The target was a PF07892 family protein from Treponema.

Target sequence: MEINEKKTMTCIICPMGCQLEVTKLSTAAPAYSVTGNACKRGEAYAYKELTNPERTLTCTVQVSGGASRLVPAKSKTEVPRDMQLECMEVIKRLCVPAPVCAGDVLCEDILNTGADIVACDDVASL

Starting minibinder sequence: SSRRARRSARKMARFLRRLSGRRPEIFPDYRGGLFVMVPMPLSEKRRARRELRRLVRKKRRKWRIEQGYVMMFGKRNILVLVKIRN

Computed backbone of the complex, before any changes:
Amino acid sequence: MEINEKKTMTCIICPMGCQLEVTKLSTAAPAYSVTGNACKRGEAYAYKELTNPERTLTCTVQVSGGASRLVPAKSKTEVPRDMQLECMEVIKRLCVPAPVCAGDVLCEDILNTGADIVACDDVASL
Amino acid sequence: SSRRARRSARKMARFLRRLSGRRPEIFPDYRGGLFVMVPMPLSEKRRARRELRRLVRKKRRKWRIEQGYVMMFGKRNILVLVKIRN
């Protein structure tokens, strides 16, 4: 965002879905003005999204000796968005032996993010 | 990746090969630099952490080590992973 640029975003903290208006104030704190939030959580949500966004990482992991060559997987907790591609470089090189059960931790605390990569489905042994 | 990073990655790979008894994989990071990675049995976790910390303390600047990791992998293994700056 450029200084004085305005954007809208929807707060997803609760079902109300407040429509937030965000204005870039400066490059230093406070960097943004947020309006339209019904509660302080909406303002905090907007600020975090603009400064340090996080997302669940979704991926696949290679499986050896399994009915499928891949198992769908995700991070159990959110991962900083700016770490997603780095995590994917590591993840795409992982290979776990079958069987895999949904919920199995495939990689713990990936790249010191605090996030575990967990299986989303079963893969039976051949 | 830079020539210096590739040299450092090869030195790190030799260290990790001695540590693990296995051939490490070297691969690029999309932000620049190189990863050096080797799997090891879970039983080696404490030794791997100790030896990696000792090496990083001695070689961080010379080998341009950004970060070392020892991560649990599956139920019976760890991954030892080092990121080398460009």
């Amino acid at each position: 965002m450029e200084i004085n640029e305005k954007k809208t975003m929807t707060c997803i903290i609760c079902p109300m879905g407040c429509q937030l208006e965000v204005t870039k104030l400066s490059t230093a704190a406070p960097a943004y003005s947020v309006t339209g939030n019904a509660c302080k959580r909406g303002e905090a949500y907007a600020y975090k999204e603009l400064t340090n966004p996080e997302r669940t990482l979704t991926c696949t992991v290679q499986v050896s000796g399994g009915a499928s060559r891949l198992v769908p997987a995700k991070s159990k907790t959110e991962v900083p968005r700016d770490m997603q591609l780095e995590c994917m470089e590591v993840i795409k090189r992982l290979c776990v032996p079958a069987p895999v059960c949904a919920g199995d931790v495939l990689c713990e605390d990936i790249l010191n993010t605090g996030a575990d990569i967990v299986a989303c489905d079963d893969v039976a042994s051949l | 990746s830079s020539r210096r990073a590739r040299r450092s990655a090869r030195k790190m790979a030799r260290f990790l090969r001695r540590l693990s008894g296995r051939r490490p994989e070297i691969f690029p990071d999309y932000r620049g630099g190189l990863f050096v990675m080797v799997p090891m049995p879970l039983s080696e976790k404490r030794r791997a952490r100790r030896e990696l910390r000792r090496l990083v303390r001695k070689k961080r600047r010379k080998w341009r080590i950004e970060q070392g990791y020892v991560m649990m992998f599956g139920k019976r293994n760890i991954l030892v992973l080092v990121k080398i700056r460009n």

None of these binders was made or assayed; all structures and effects on binding are computed predictions.

The first mutant carried F27T. In the binder's first strand, F27 lay against target E89 and R93. Relative to the starting design, the mutation was predicted to be strongly detrimental to binding. No reliable bound arrangement emerged, perhaps because threonine is too short to cover the hydrocarbon stems of those two charged residues. The start remained the running best.

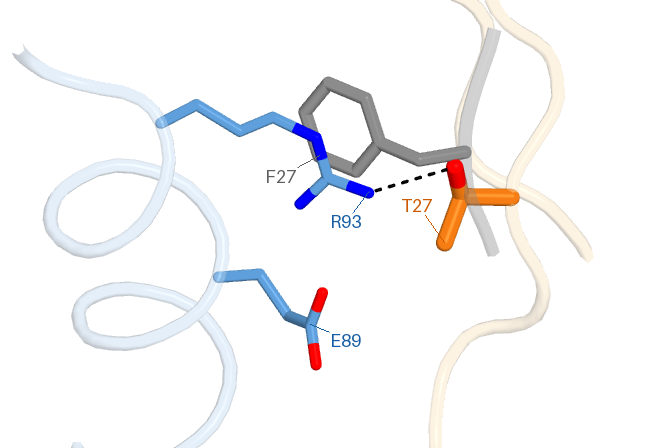
F27T beside target E89 and R93, with the old side chain in gray, the new one in orange and target residues in blue. The close-ups each come from a single predicted structure, whose polar contacts are dashed; the discussion ignores those that don't recur across predictions.

F27E placed a carboxylate at the same site, next to target E89 and R93. For this binder, it was expected to hinder binding severely, and the complex became uncertain. Glutamate could in principle pair with the arginine, but losing the ring and approaching another acid probably cost more.

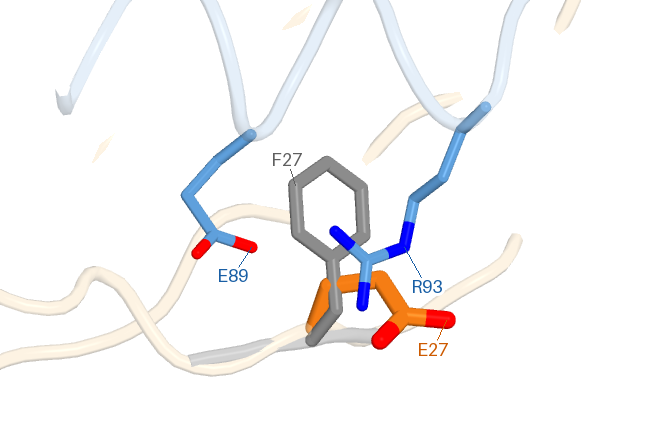
F27E overlaid on the earlier pose, with target E89 and R93.

F35R/M37W altered the second strand, where binder F35 rested on target E86 and binder M37 grazed target V90 and R93. Were the binder to take on both, the predicted result would be a large loss of binding. The mutant could not be placed with confidence. The new charge, the added bulk or both may have been responsible.

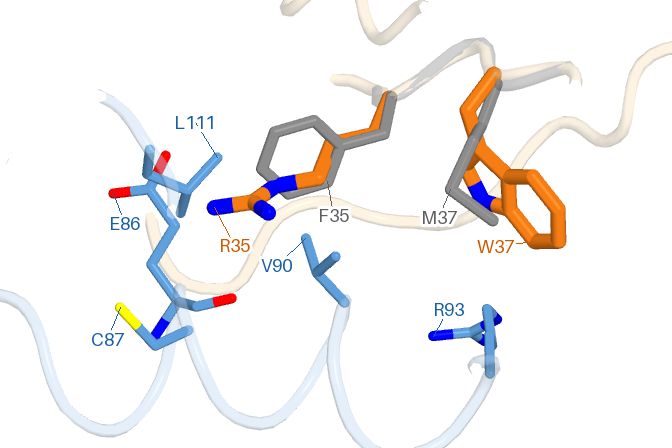
F35R/M37W overlaid on the earlier pose, with target E86, C87, V90, R93 and L111.

Y69F removed the hydroxyl from a third-strand tyrosine that touched target L111 and N112. It was predicted to be detrimental to binding relative to the running best. The ring kept both neighbors, but binder M71 lost its contact with target L111, suggesting that the hydroxyl helped maintain the local packing.

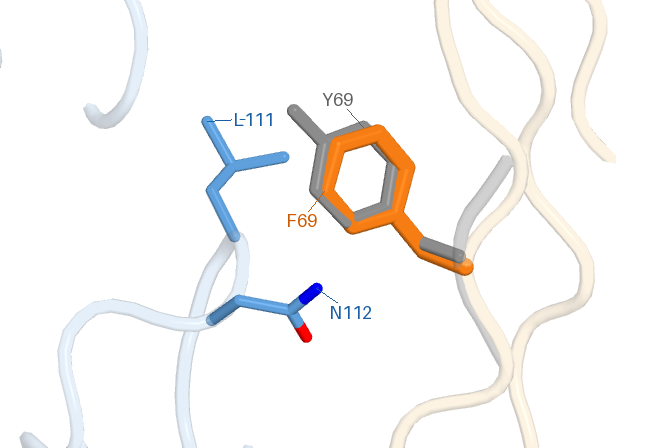
Y69F beside target L111 and N112.

F27Q exchanged the ring lying on target E89 and R93 for a neutral amide. In the model, this greatly hindered binding and left no dependable pose. Glutamine is longer than threonine and lacks glutamate's charge, so the missing flat, nonpolar surface seemed the likeliest common cause.

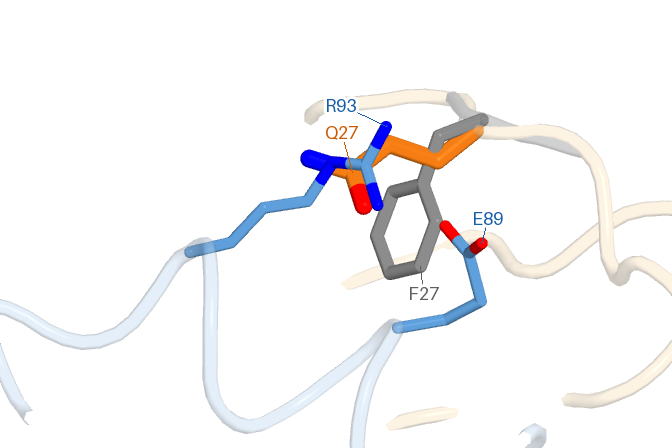
F27Q overlaid on the earlier pose, with target E89 and R93.

R31E/F73R changed two separate sites. Binder R31, in a loop, touched target D82 and hydrogen-bonded to its backbone, while binder F73, in the third strand, covered target L94, C95 and V96. Adopting the pair would be expected to bring a steep loss of binding. No convincing complex formed in the model. An acid near an aspartate and a charge on a hydrophobic patch were both plausible liabilities, and this mutant did not separate them.

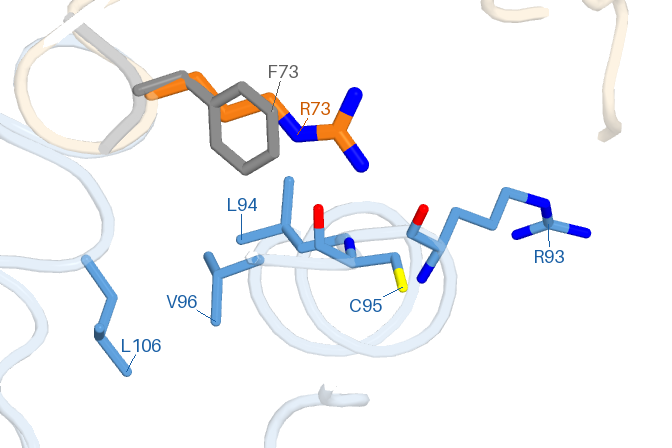
F73R overlaid on the earlier pose, with target R93, L94, C95, V96 and L106.

Y69M/K83H replaced the tyrosine against target L111 and N112, along with the fourth-strand lysine that formed a salt bridge to target E86. Compared with the running best, the pair was predicted to be highly detrimental, and the binder's position was unresolved. Histidine, shorter and mostly uncharged, would probably give up the salt bridge, while methionine lacks the ring. Either could have contributed.

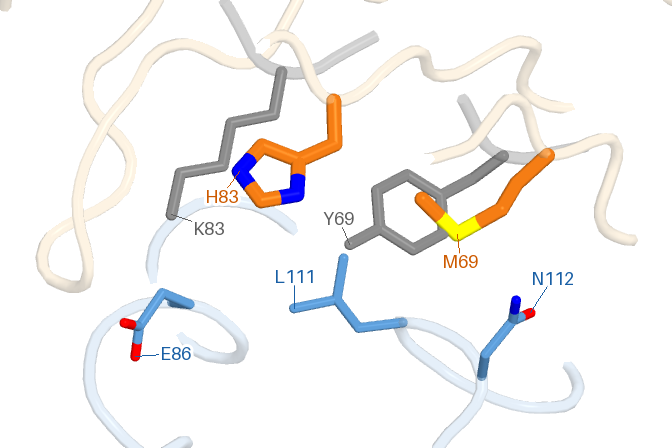
Y69M/K83H with target E86, L111 and N112.

F27K put a positive charge where the ring had met target E89 and R93. For this binder, it was computed to hinder binding sharply, with no trustworthy placement on the target. Any attraction to the glutamate apparently could not make up for the lost packing.

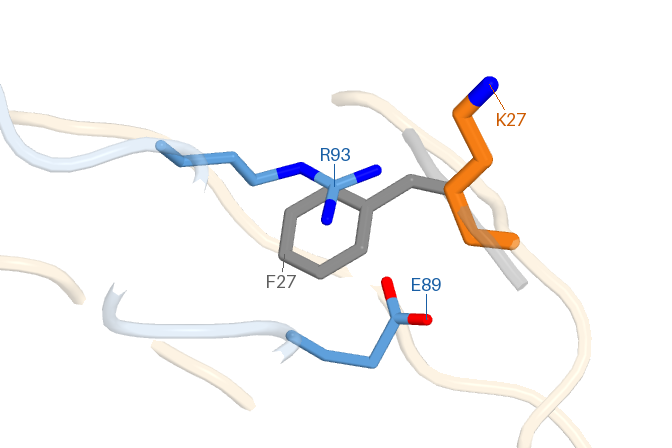
F27K beside target E89 and R93.

F27W offered target E89 and R93 a larger aromatic group in place of phenylalanine. Were the binder to take it on, the modelled result would be a major loss of binding. The complex was again poorly defined. Aromatic character alone therefore seemed insufficient, and the site probably also selected for size and shape.

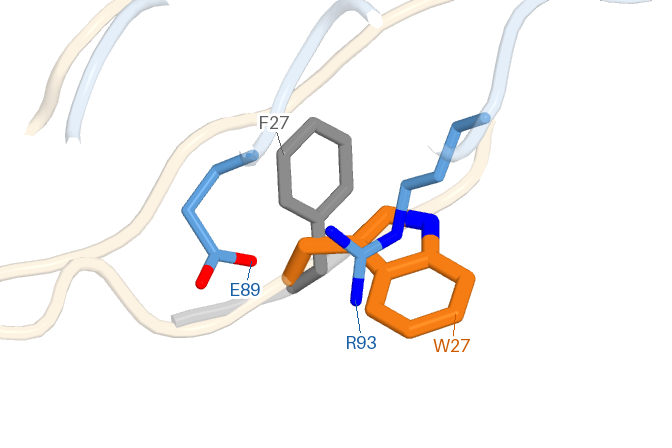
F27W overlaid on the earlier pose, with target E89 and R93.

F35M substituted a flexible nonpolar chain for the ring resting on target E86. Relative to the running best, it was predicted to be roughly neutral for binding, and it was not kept. Methionine touched the same residue, suggesting that this contact did not require a ring.

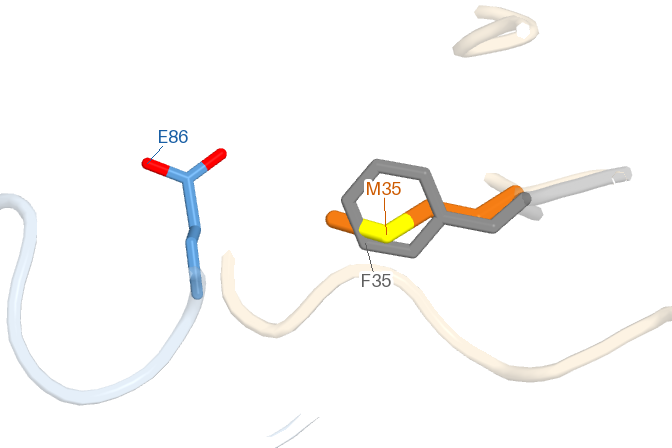
F35M beside target E86.

F73N introduced a small amide where phenylalanine had covered target L94, C95 and V96. It was predicted to hinder binding badly, and no pose could be assigned with confidence. Burying an amide against this nonpolar patch would probably strip away its water without supplying replacement hydrogen bonds.

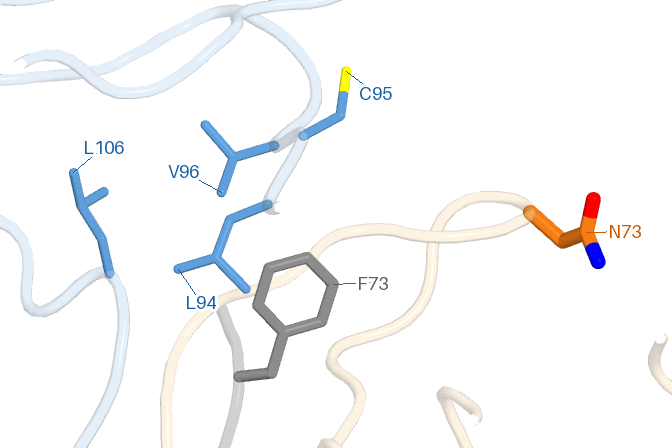
F73N overlaid on the earlier pose, with target L94, C95, V96 and L106.

M72R changed a third-strand residue that leaned on target E108 and shared a backbone hydrogen bond with it. With this mutation, the expected result was an improvement in binding, and the mutant became the running best. Arginine preserved both interactions. Its positive charge may have suited the nearby glutamate, although the model showed no salt bridge between them.

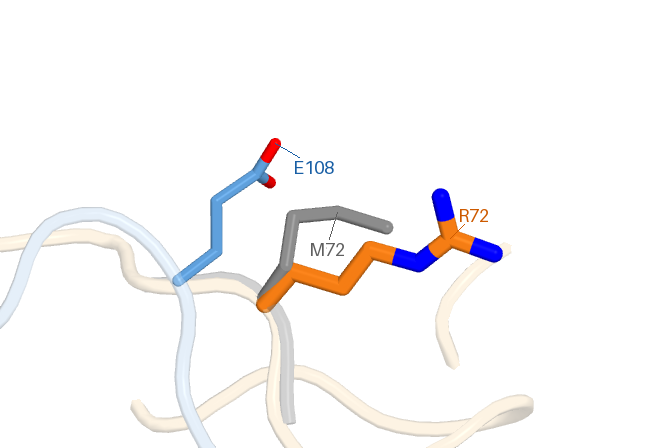
M72R beside target E108.

E25M, added to the M72R design, replaced a first-strand glutamate that formed a salt bridge with target R93. It was predicted to be beneficial relative to the running best and was carried forward. Methionine lay against the same arginine. Exposed salt bridges often yield little net energy because both partners must shed water, so nonpolar packing may have been worth more here.

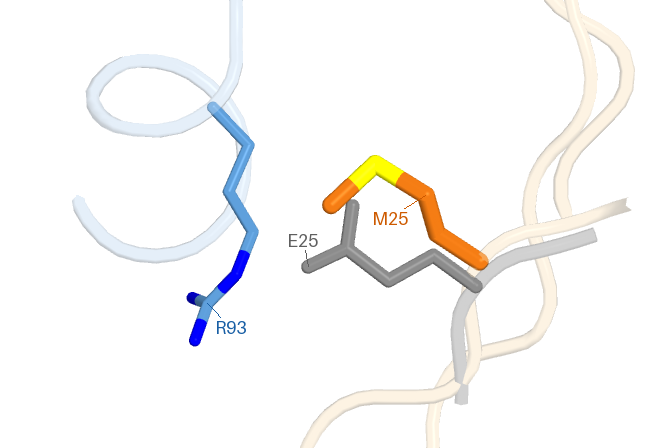
E25M beside target R93.

F27E was then tried in this new background, where binder F27 contacted target E89, V90 and R93. For this binder too, it was computed to hinder binding severely, leaving no credible pose. The two retained mutations apparently had not relieved the dependence on phenylalanine.

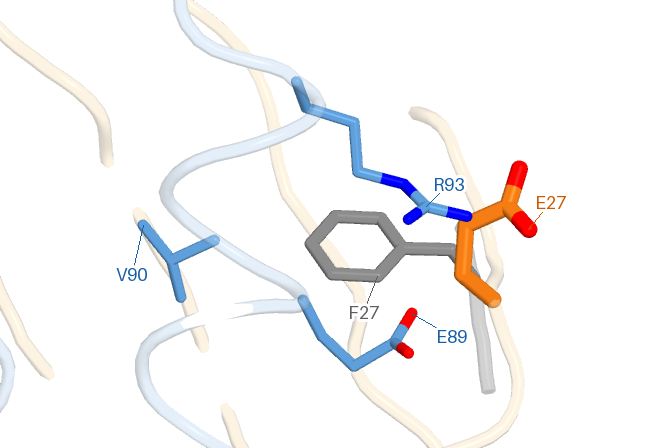
F27E with target E89, V90 and R93.

F73V/L79V shortened two hydrophobic side chains. Binder F73 sat against target L94 and V96, and binder L79, in the fourth strand, also met target L94. Taking on both gave a large predicted improvement in binding, and this mutant became the running best. Binder V73 only brushed target L94, C95, V96, L106 and C107, while binder V79 stayed against target L94. Elsewhere, binder D29 no longer pressed on the like-charged target E86. Smaller, strand-favoring valines may have let the binder settle more comfortably, but the contacts did not explain so large a gain, and neither mutation was tested alone.

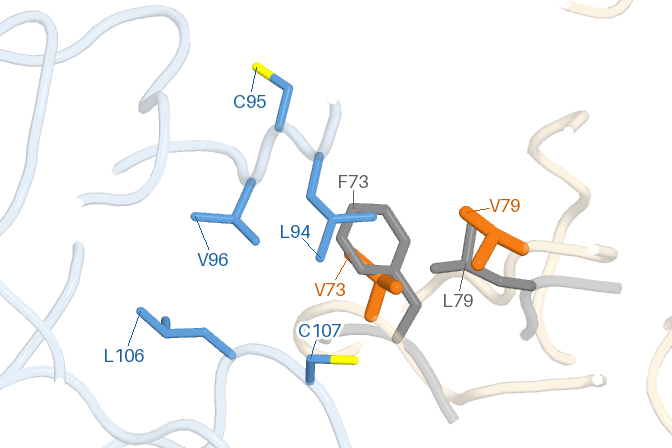
F73V/L79V with target L94, C95, V96, L106 and C107.

L55E placed a charge in the binder's second helix, at a leucine that made no persistent contact with the target. It was predicted to be about neutral for binding relative to the running best and was not retained. The glutamate made no lasting contact either, which probably explained the indifference.

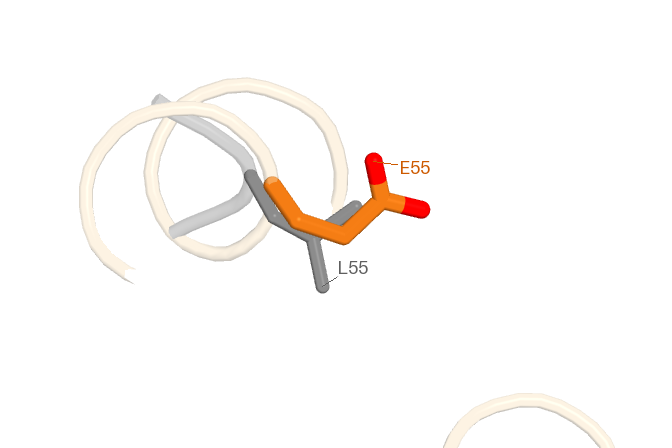
L55E, with no target residue near enough to be drawn.

The best design overall carried E25M/M72R/F73V/L79V and was predicted to bind far better than the start.

Final sequence: SSRRARRSARKMARFLRRLSGRRPMIFPDYRGGLFVMVPMPLSEKRRARRELRRLVRKKRRKWRIEQGYVMRVGKRNIVVLVKIRN

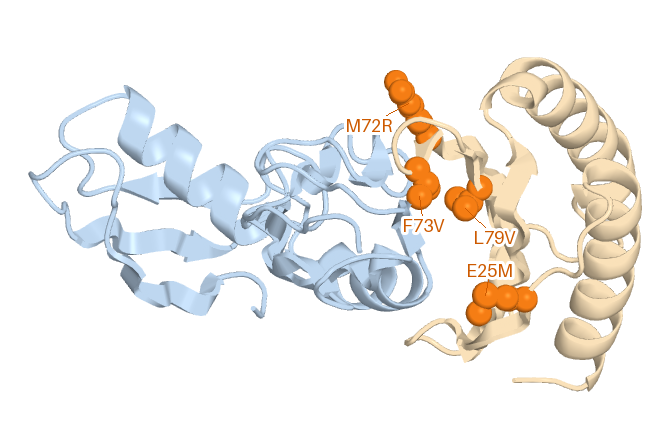
The final complex, with the target in pale blue, the binder in pale orange and side chains that differ from the start as orange spheres.

Taken together, the predictions favored a binder that combined backbone hydrogen bonds with well-fitted nonpolar side chains. Binder R72 and G74 bonded to the backbone of target E108 and L106, respectively, and arginine was preferred to methionine at position 72. Alongside them, binder M71 covered target C107, I110 and L111, and binder Y69, better with its hydroxyl, met target L111 and N112.

On the target's helix, the predictions called for phenylalanine at binder position 27, against target V90 and R93. Methionine was preferred to glutamate at binder position 25, and either phenylalanine or methionine served at 35. Binder M37 and L81 added packing around target V90, R93 and L94, and valines at binder positions 73 and 79 were favored as a pair. Binder K83 and K45 supplied salt bridges to target E86 and E108, though neither was tested by itself.

The changes to avoid, according to the predictions, were polar, charged or larger replacements for binder F27, a polar side chain at binder position 73, and removal of the hydroxyl from binder Y69. The pairs F35R/M37W, R31E/F73R and Y69M/K83H were also strongly disfavored.